Target, a bacterial HTH HARE-type domain-containing protein: MNKETLQEWKQTLLQEIEDLKARLAPIETEIRVKQEKLVAIDRLLNLETQPFEVIPALKNNSAARTTGKRKTADVAYEVLKNAGTPMHYRDLYEAILKTGFEVRGENPAANLIAHVSIDPRFKRVKRGTYALKGWRLARKKASRKKLKRRI

Starting binder, a 90-residue minibinder: SEISERELREILRFFRRIYRRFRRAVKLLEKAMRNIREDGGEEDAEAFEENPAVSRTFNRYLEVMRQMREVFRGNPRQTRIFREFVRELD

A model of the two together, with the target as the first chain:
């Protein structure tokens, strides 16, 4: 009954445990990778069902929507429609203020430019000047450019 | 390797729908910033760019692309196909 024989077996068992842990590690890694993929898939699926806004800072919150309040772009549309002619954005802004509508933000005039820039009902006809799309204005030659993109 | 070619095409079609929404949003935001710069000046454009909501839109685009790439992580074939998919969305 040799104490040294038990010590040798103890070391063998410790080594076998370390070998088993080494075989288990890649399996645990694969499980973790799959779990991370499931998180990514769930997030992508949620994006399809959620509202998406280009400029969130320019939006009314949900309470304002339930009251039926007009949006900045809608007020700008009516002002331009009633004017019947292109307007400089500062004149457009002043006309909107006269209706009692508040354009929010630290720089409301710049925010107005953003609102009409992203809305397809408007056209920028020259620097600072906006009209409604479809108005008969002096025609300019179109130019095309290819856009290259790297990710 | 368990995903059939048809199933992979369907996943990429779904990814294309999501990608196009974010790409359109980024392009519209760039148009707004360009117009603010030209109409109102550089200070107004810089203030608009520093708006956290604007920055959040650009960051959402980058995060969406990261999530799409994550779906294929660890599979060289799927990762290569995803890279080609992204290149062809231009």
């Amino acid at each position: 009954m040799n104490k040294e024989t038990l010590q040798e077996w103890k070391q063998t068992l410790l080594q076998e445990i370390e070998d088993l842990k080494a075989r288990l590690a890649p399996i645990e890694t694969e499980i973790r990778v799959k779990q991370e993929k499931l998180v990514a898939i769930d997030r992508l699926l949620n994006l399809e069902t959620q509202p998406f806004e280009v400029i969130p800072a320019l939006k009314n919150n949900s309470a304002a929507r339930t009251t039926g309040k007009r949006k900045t772009a809608d007020v700008a549309y009516e002002v331009l429609k009633n004017a019947g002619t292109p307007m400089h954005y500062r004149d457009l802004y002043e006309a909107i203020l006269k209706t009692g509508f508040e354009v929010r933000g630290e720089n409301p005039a710049a925010n107005l430019i953003a609102h009409v820039s992203i809305d397809p009902r408007f056209k920028r006809v020259k620097r600072g000047t906006y009209a409604l799309k479809g108005w008969r204005l002096a025609r300019k030659k179109a130019s095309r450019k290819k856009l290259k993109r790297r990710i | 390797s368990e995903i059939s070619e048809r199933e992979l095409r369907e996943i990429l079609r779904f990814f294309r729908r999501i990608y196009r929404r974010f790409r359109r949003a980024v392009k519209l935001l760039e148009k707004a910033m360009r117009n603010i710069r030209e109409d109102g000046g550089e200070e107004d454009a810089e203030a608009f760019e520093e708006n956290p909501a604007v920055s959040r839109t650009f960051n959402r685009y980058l995060e969406v692309m990261r999530q799409m790439r994550e779906v294929f992580r660890g599979n060289p074939r799927q990762t290569r196909i995803f890279r080609e998919f992204v290149r062809e969305l231009d």

The site had two main parts. A target helix running through Lys37, Arg43, Leu44 and Glu48, with the loop at Phe52, met the early part of binder helix 1 and much of helix 3. A second target patch, around Tyr89, Ala114, Ser117 and Arg124, received the end of helix 1 and part of helix 2. All structures and binding effects here were computed, not measured. Each variant was built on the baseline, the best design up to that point.

## Variant 1: D39L+E63Q

The D39L+E63Q mutant was predicted to bind less avidly than the baseline. Binder Asp39, near the end of helix 1, had formed a salt bridge with target Arg124 and hydrogen bonds to Tyr130 and the Gly128 backbone. Leucine packed against target Tyr89, Ile113, Arg127 and Gly128 but could make none of those bonds. In helix 3, neutral Gln63 gave up the salt bridge to target Arg43. Either loss may have mattered.

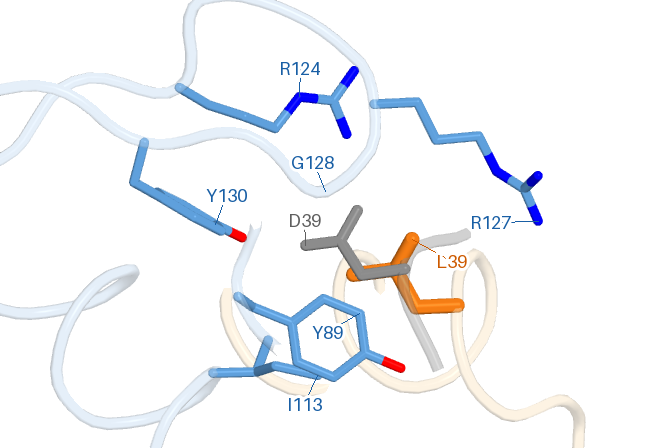
D39L near target Tyr89, Arg124 and Tyr130, with the old side chain gray, the new one orange and target residues blue. In every panel, a dashed line is a polar contact in that particular model; the description keeps to bonds found in a majority of the models.

## Variant 2: N35Y+D39Y+V64L

With N35Y+D39Y+V64L, the binder was a far weaker prospect in the modelling. No reliable complex emerged, so the new contacts were unknown. Binder Asn35 had hydrogen-bonded to target Ser117, and Val64 had rested on target Leu47. Two bulky rings in place of Asn35 and Asp39 may have crowded a patch suited to short polar groups.

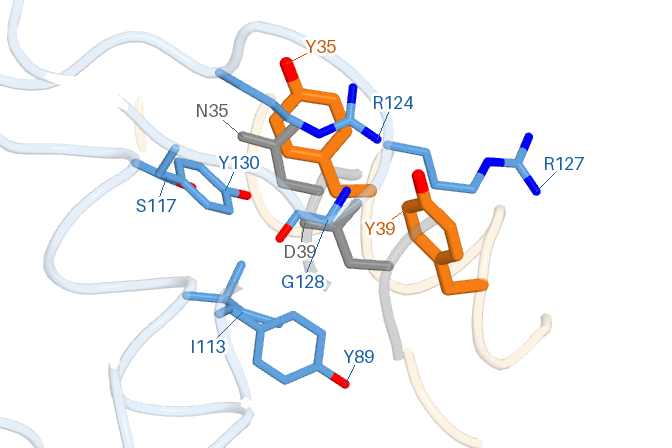
D39Y and N35Y, laid onto the earlier design's pose, near target Ser117, Arg124 and Tyr130.

## Variant 3: F14W+K31R+E63L

For F14W+K31R+E63L, the computed verdict was an equivalent binder. In helix 1, Trp14 kept phenylalanine's packing on target Leu44, Leu45 and Glu48 and added a hydrogen bond to Glu48. Arg31 bonded to the target Ser117 backbone as lysine had. Leu63 lost the salt bridge to target Arg43, which suggested that this pairing was dispensable and that position 39 had mattered more in variant 1.

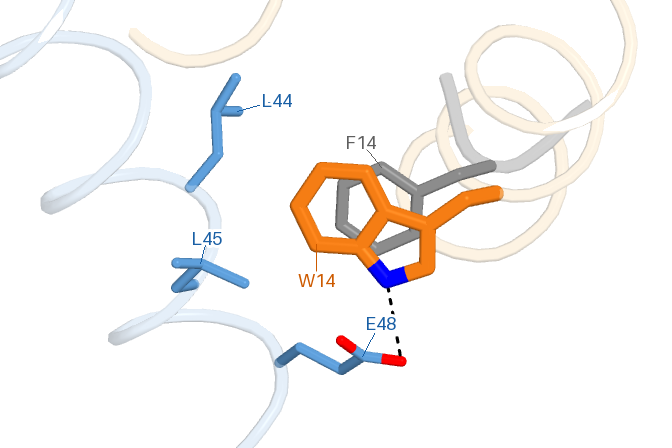
F14W beside target Leu44, Leu45 and Glu48.

## Variant 4: A25E+N51R

A25E+N51R seemed inconsequential for predicted binding. Glu25, midway along binder helix 1, retained alanine's contact with target Phe52 and also reached Val54. In a binder loop, Asn51 had only grazed target Ala57, whereas the longer arginine hydrogen-bonded to target Asn111. These additions brought no net benefit, and binder Phe22 lost its contact with target Leu47.

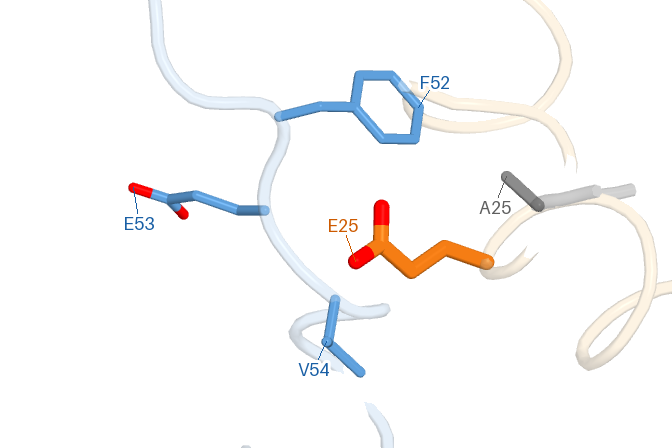
A25E near target Phe52, Glu53 and Val54, with the old binder laid onto the new pose.

## Variant 5: D39N+Y61R

The modelled binding of D39N+Y61R was far weaker than the baseline's. Asparagine is nearly the shape of aspartate but uncharged, and binder Asn39 merely lay against target Arg124, without the salt bridge or either hydrogen bond. Binder Lys31 also lost its bond to target Ser117. Position 61 in helix 3 had no lasting target contact with either residue, though an effect on the binder's fold could not be excluded.

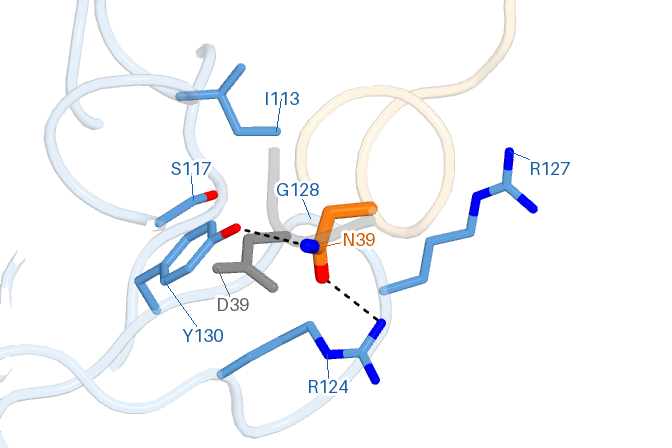
D39N near target Arg124, Gly128 and Tyr130, with the old binder laid onto the new pose.

## Variant 6: E38I+D39P+G40L

The E38I+D39P+G40L mutant was expected to bind far less avidly than the baseline. It could not be placed on the target with confidence. Binder Glu38 and Asp39 had both formed salt bridges with target Arg124, while Gly40 had just brushed Tyr89. The mutations removed both acids and put proline, which lacks a backbone NH, into a helix. Their separate effects were unresolved.

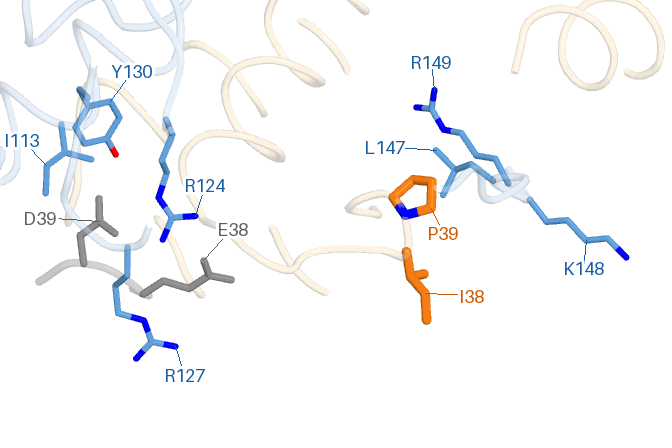
D39P and E38I, laid onto the earlier design's pose, near target Arg124, Arg127 and Tyr130.

## Variant 7: N51R+Q67D

With N51R+Q67D, the binder was predicted to be stronger, and it became the new baseline. Gln67 in binder helix 3 had packed against target Ala40, Arg43 and Leu44. Aspartate stayed against Ala40 and Leu44 and formed a salt bridge with Arg43, while binder Arg51 again hydrogen-bonded to target Asn111. The new charge pair was a plausible contributor, since N51R had brought no gain alongside A25E, but neither mutation was tested alone.

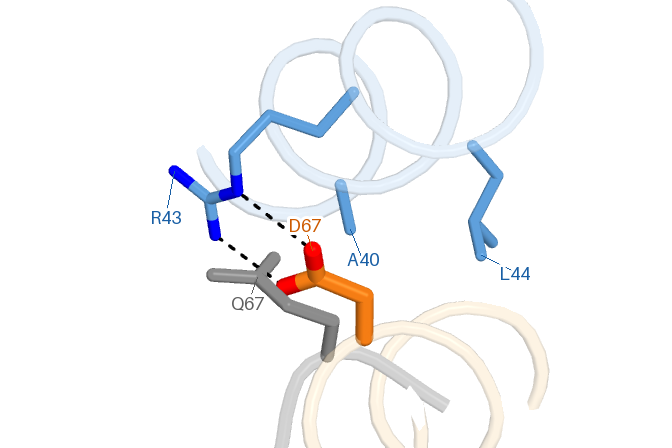
Q67D beside target Ala40, Arg43 and Leu44.

## Variant 8: K31R+F72Y

For K31R+F72Y, the computed verdict was an impaired binder. Arg31 preserved the backbone hydrogen bond to target Ser117 but not lysine's packing against it. Tyr72, in binder helix 3, lay against target Lys37, which phenylalanine had scarcely reached. Elsewhere, binder Arg51 lost its bond to target Asn111. K31R had been tolerated in variant 3, which cast some suspicion on F72Y, although its own contacts offered no explanation.

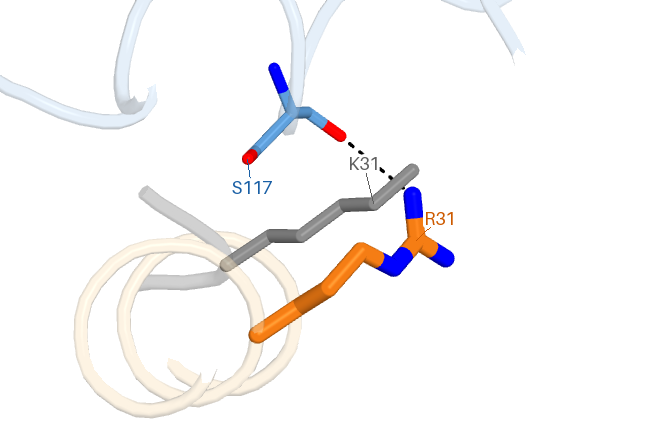
K31R beside target Ser117.

## Variant 9: D39G+V54F

D39G+V54F appeared highly unfavorable to predicted binding. The modelling found no dependable arrangement of the pair. Glycine removed the side chain that had linked binder position 39 to target Arg124, Gly128 and Tyr130, and it also tends to loosen helices. Phenylalanine added bulk at binder position 54 in helix 3, where valine had only skimmed target Ala57.

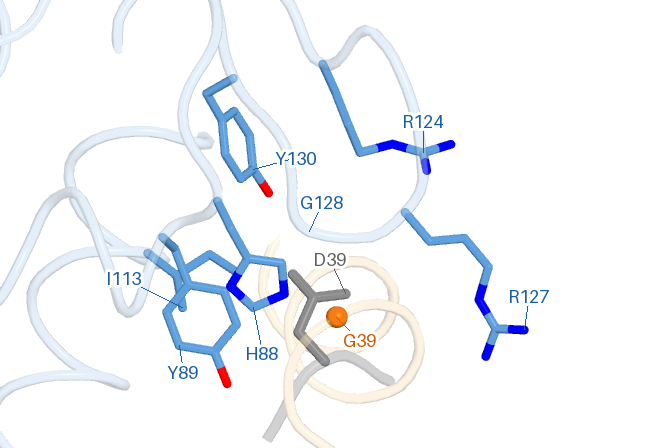
D39G near target Tyr89, Arg124, Gly128 and Tyr130.

## Variant 10: R60E+E70D+F72L

The modelled binding of R60E+E70D+F72L was weaker than the baseline's. All three mutations lay in binder helix 3. Arg60 had packed on target Phe52, whereas Glu60 only grazed Arg43. Glu70 had rested on target Glu36 and Ala40, despite sharing Glu36's charge, and the shorter aspartate held neither. Leu72 lost the faint contact with target Lys37. Reduced packing may have been the cost, but no single mutation could be blamed.

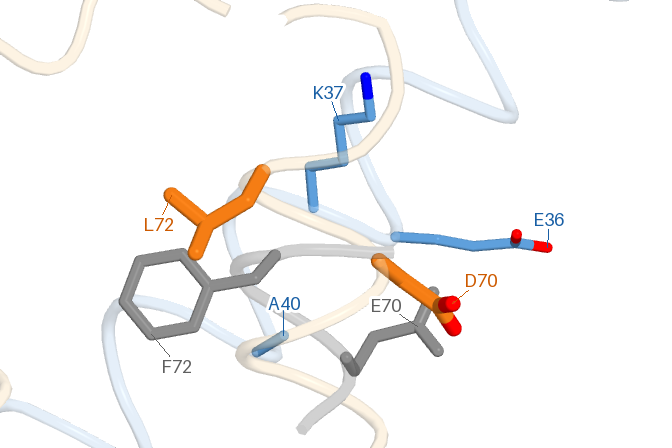
E70D and F72L near target Glu36, Lys37 and Ala40.

## Variant 11: R66Y+F72R

The R66Y+F72R mutant was predicted to bind less avidly than the baseline. In helix 3, Tyr66 came only lightly against target Arg43, where arginine had made no regular contact, and Arg72 did not engage the target. Neighboring binder Asp67 and Met68 lost their packing on target Leu44. Each replacement of Phe72 had accompanied a decline, so its ring may have helped position the helix.

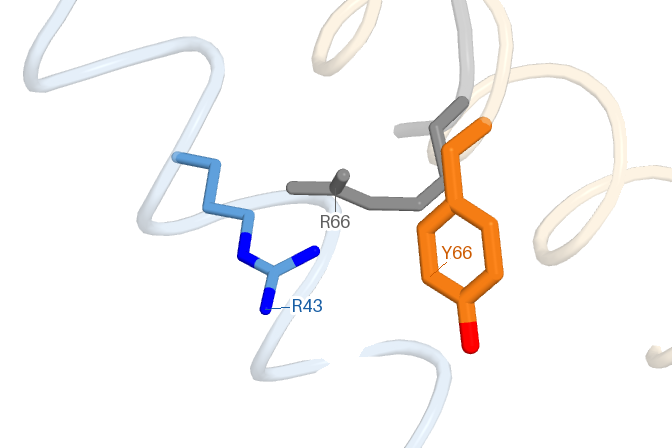
R66Y near target Arg43.

## Variant 12: A25V+V54L

With A25V+V54L, the binder was a weaker prospect in the modelling. Binder Ala25 had fitted against target Phe52 and Val54, but valine merely brushed Glu53. Binder Leu54 lost valine's light contact with target Ala57. Size alone seemed an unlikely problem at position 25, which had accepted glutamate. Valine's branching close to the backbone, or the change at 54, may have been responsible.

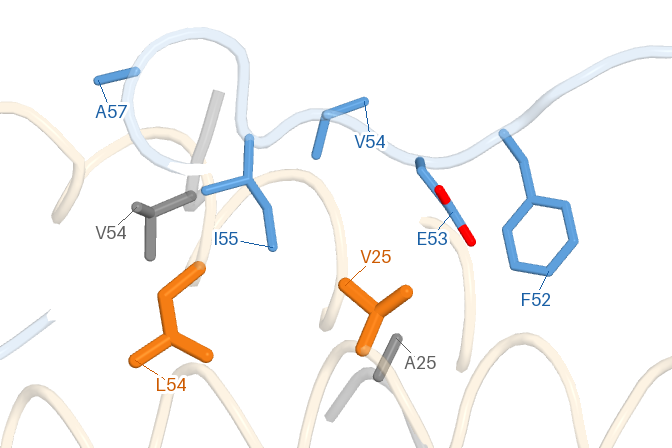
A25V and V54L near target Phe52, Glu53, Val54 and Ala57.

## Variant 13: L28M+A32W+F48I

For L28M+A32W+F48I, the computed verdict was a severely impaired binder. Ala32 in binder helix 1 and Phe48 in helix 2 had both packed on target Ala114. Trp32 lay against target Ile55 and Leu58 instead, and Ile48 had no stable contact. Met28 touched target Val54 and Ile55 but lost leucine's hold on Ile118. Together, the mutations apparently spoiled a close nonpolar fit against the target helix bearing Ala114 and Ile118.

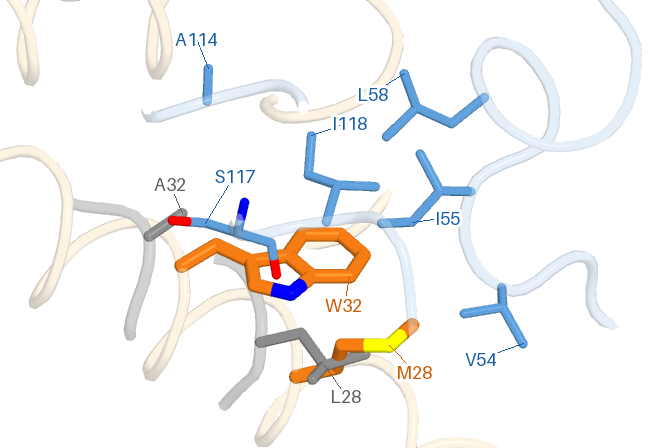
A32W and L28M near target Ile55, Leu58, Ala114 and Ile118.

## Variant 14: F22A+A25L+E70A

F22A+A25L+E70A seemed to make little difference to predicted binding. Binder Ala22 lost phenylalanine's contact with target Leu47, and Leu25 lost alanine's with target Val54, but both still touched Phe52. Binder Ala70 gave up most of its packing while removing a negative charge beside target Glu36. These positions may have been forgiving, or losses and gains may have cancelled.

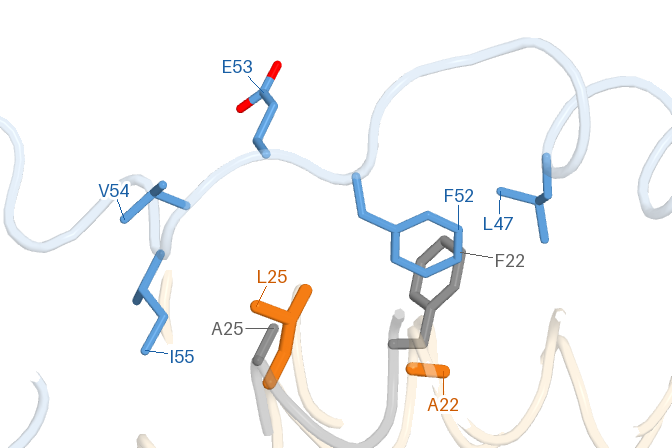
A25L and F22A near target Leu47, Phe52 and Val54.

## Variant 15: G40L+Y61P+V64A

The modelled binding of G40L+Y61P+V64A was stronger than the baseline's, and all three mutations were carried forward. At the end of binder helix 1, Gly40 had hardly reached target Tyr89, whereas leucine packed against Tyr89, Ala109, Ala110 and Ile113. Pro61, like tyrosine, stayed clear of the target, and Ala64 kept only light contact with target Leu44 and Leu47. Covering the nonpolar patch was a plausible source of the gain, though G40L was not isolated. Unlike in variant 6, Leu40 here had Glu38 and Asp39 intact beside it.

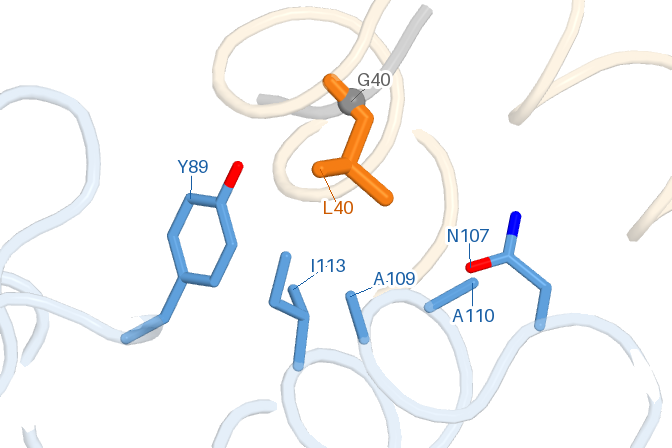
G40L beside target Tyr89, Ala109, Ala110 and Ile113.

## Variant 16: I18L+S55A

The I18L+S55A mutant was expected to bind much as the baseline did. In binder helix 1, Leu18 kept isoleucine's contact with target Glu48 and added Leu47, while nearby Phe14 lost target Leu45. Position 55 in helix 3 made no lasting target contact as serine or alanine. The exchange of leucine for its isomer's role appeared only to redistribute the packing.

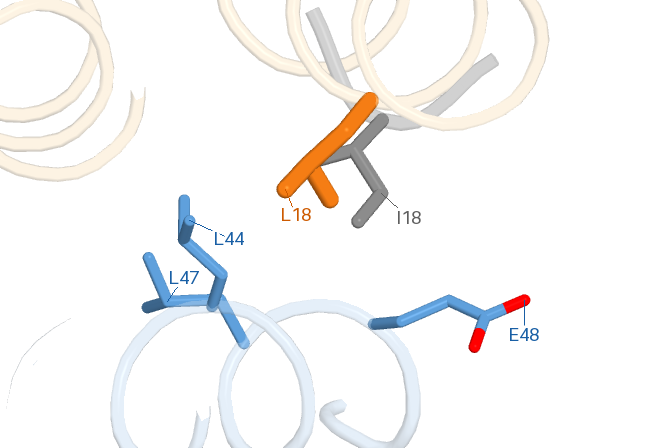
I18L near target Leu44, Leu47 and Glu48.

## Variant 17: A25E+T57R

With A25E+T57R, the binder was predicted to be comparable to the baseline. Binder Glu25 lay on target Phe52 as alanine had. Thr57 in helix 3 had not engaged the target, but arginine reached its loop, packing on Phe52 and Val54 and hydrogen-bonding to the Pro51 backbone. Binder Leu28 and Leu29 meanwhile lost target Val54, perhaps offsetting the additions.

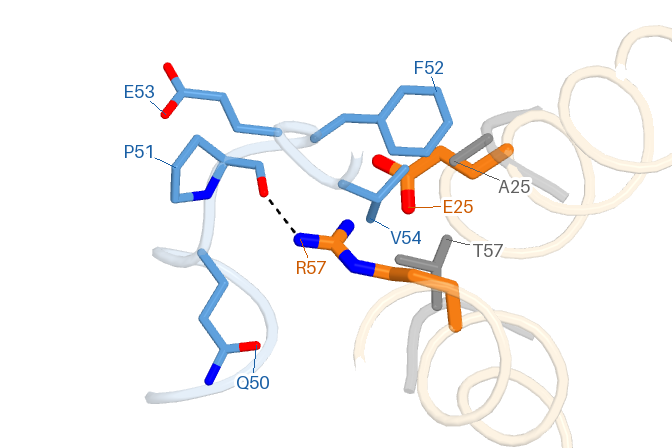
T57R and A25E near target Pro51, Phe52 and Val54.

## Variant 18: I18L+T57R

For I18L+T57R, the computed verdict was an equivalent binder. Leu18 touched target Glu48 just as isoleucine had. Arg57 this time packed on target Phe52 and Pro56 and bonded to the Glu53 backbone, while binder Arg60 lost its bond to target Gln50 and Phe14 left Leu44 and Leu45. Arginine's changing partners suggested that this loop offered it no single preferred seat.

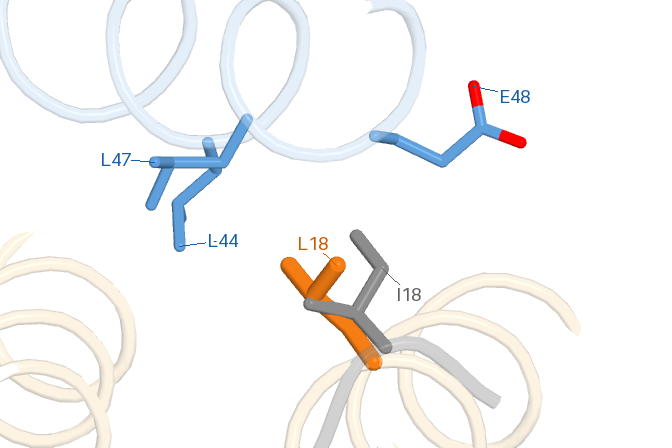
I18L beside target Leu44, Leu47 and Glu48.

## The resulting design

The best design was variant 15, which differed from the start by G40L+N51R+Y61P+V64A+Q67D. It had a confidently modelled interface and was predicted to bind better than the starting binder.

Its sequence: SEISERELREILRFFRRIYRRFRRAVKLLEKAMRNIREDLGEEDAEAFEERPAVSRTFNRPLEAMRDMREVFRGNPRQTRIFREFVRELD

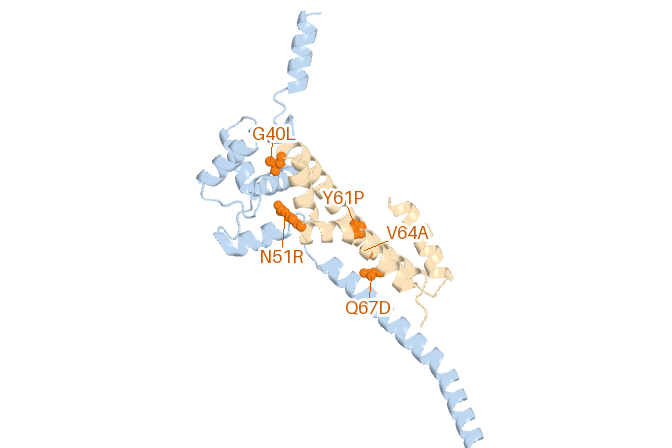
The whole final complex, with the target pale blue, the binder pale orange and the side chains that differ from the start as orange spheres.

Above all, the predictions favored aspartate at binder position 39, joining target Arg124, Tyr130 and the Gly128 backbone. Every variant that replaced it fared worse, even with asparagine, although each carried other mutations. Around it, the best design kept binder Glu38 on target Arg124 and binder Lys31 and Asn35 on Ser117. It also placed a leucine at position 40 against target Tyr89, Ala109, Ala110 and Ile113. The favored nonpolar surface nearby combined a small Ala32 with Leu28, Ile36 and Phe48, covering target Ala110, Ile113, Ala114 and Ile118.

Along the other target helix, the favored arrangement had an aromatic residue at binder position 14 over Leu44 and Leu45, Arg17 paired with Glu48, and an acid at position 67 paired with Arg43. Binder Arg51, bonded to target Asn111, arrived together with that acid. Positions 18, 57 and 63 tolerated the changes tried, and position 25 accepted glutamate or leucine, but extra contacts with the target's Phe52 loop brought no predicted gain.

The predictions argued against losing the charge at binder position 39 and, less certainly, against bulky residues at 32, 35 or 54 and against replacing Phe48 or Phe72.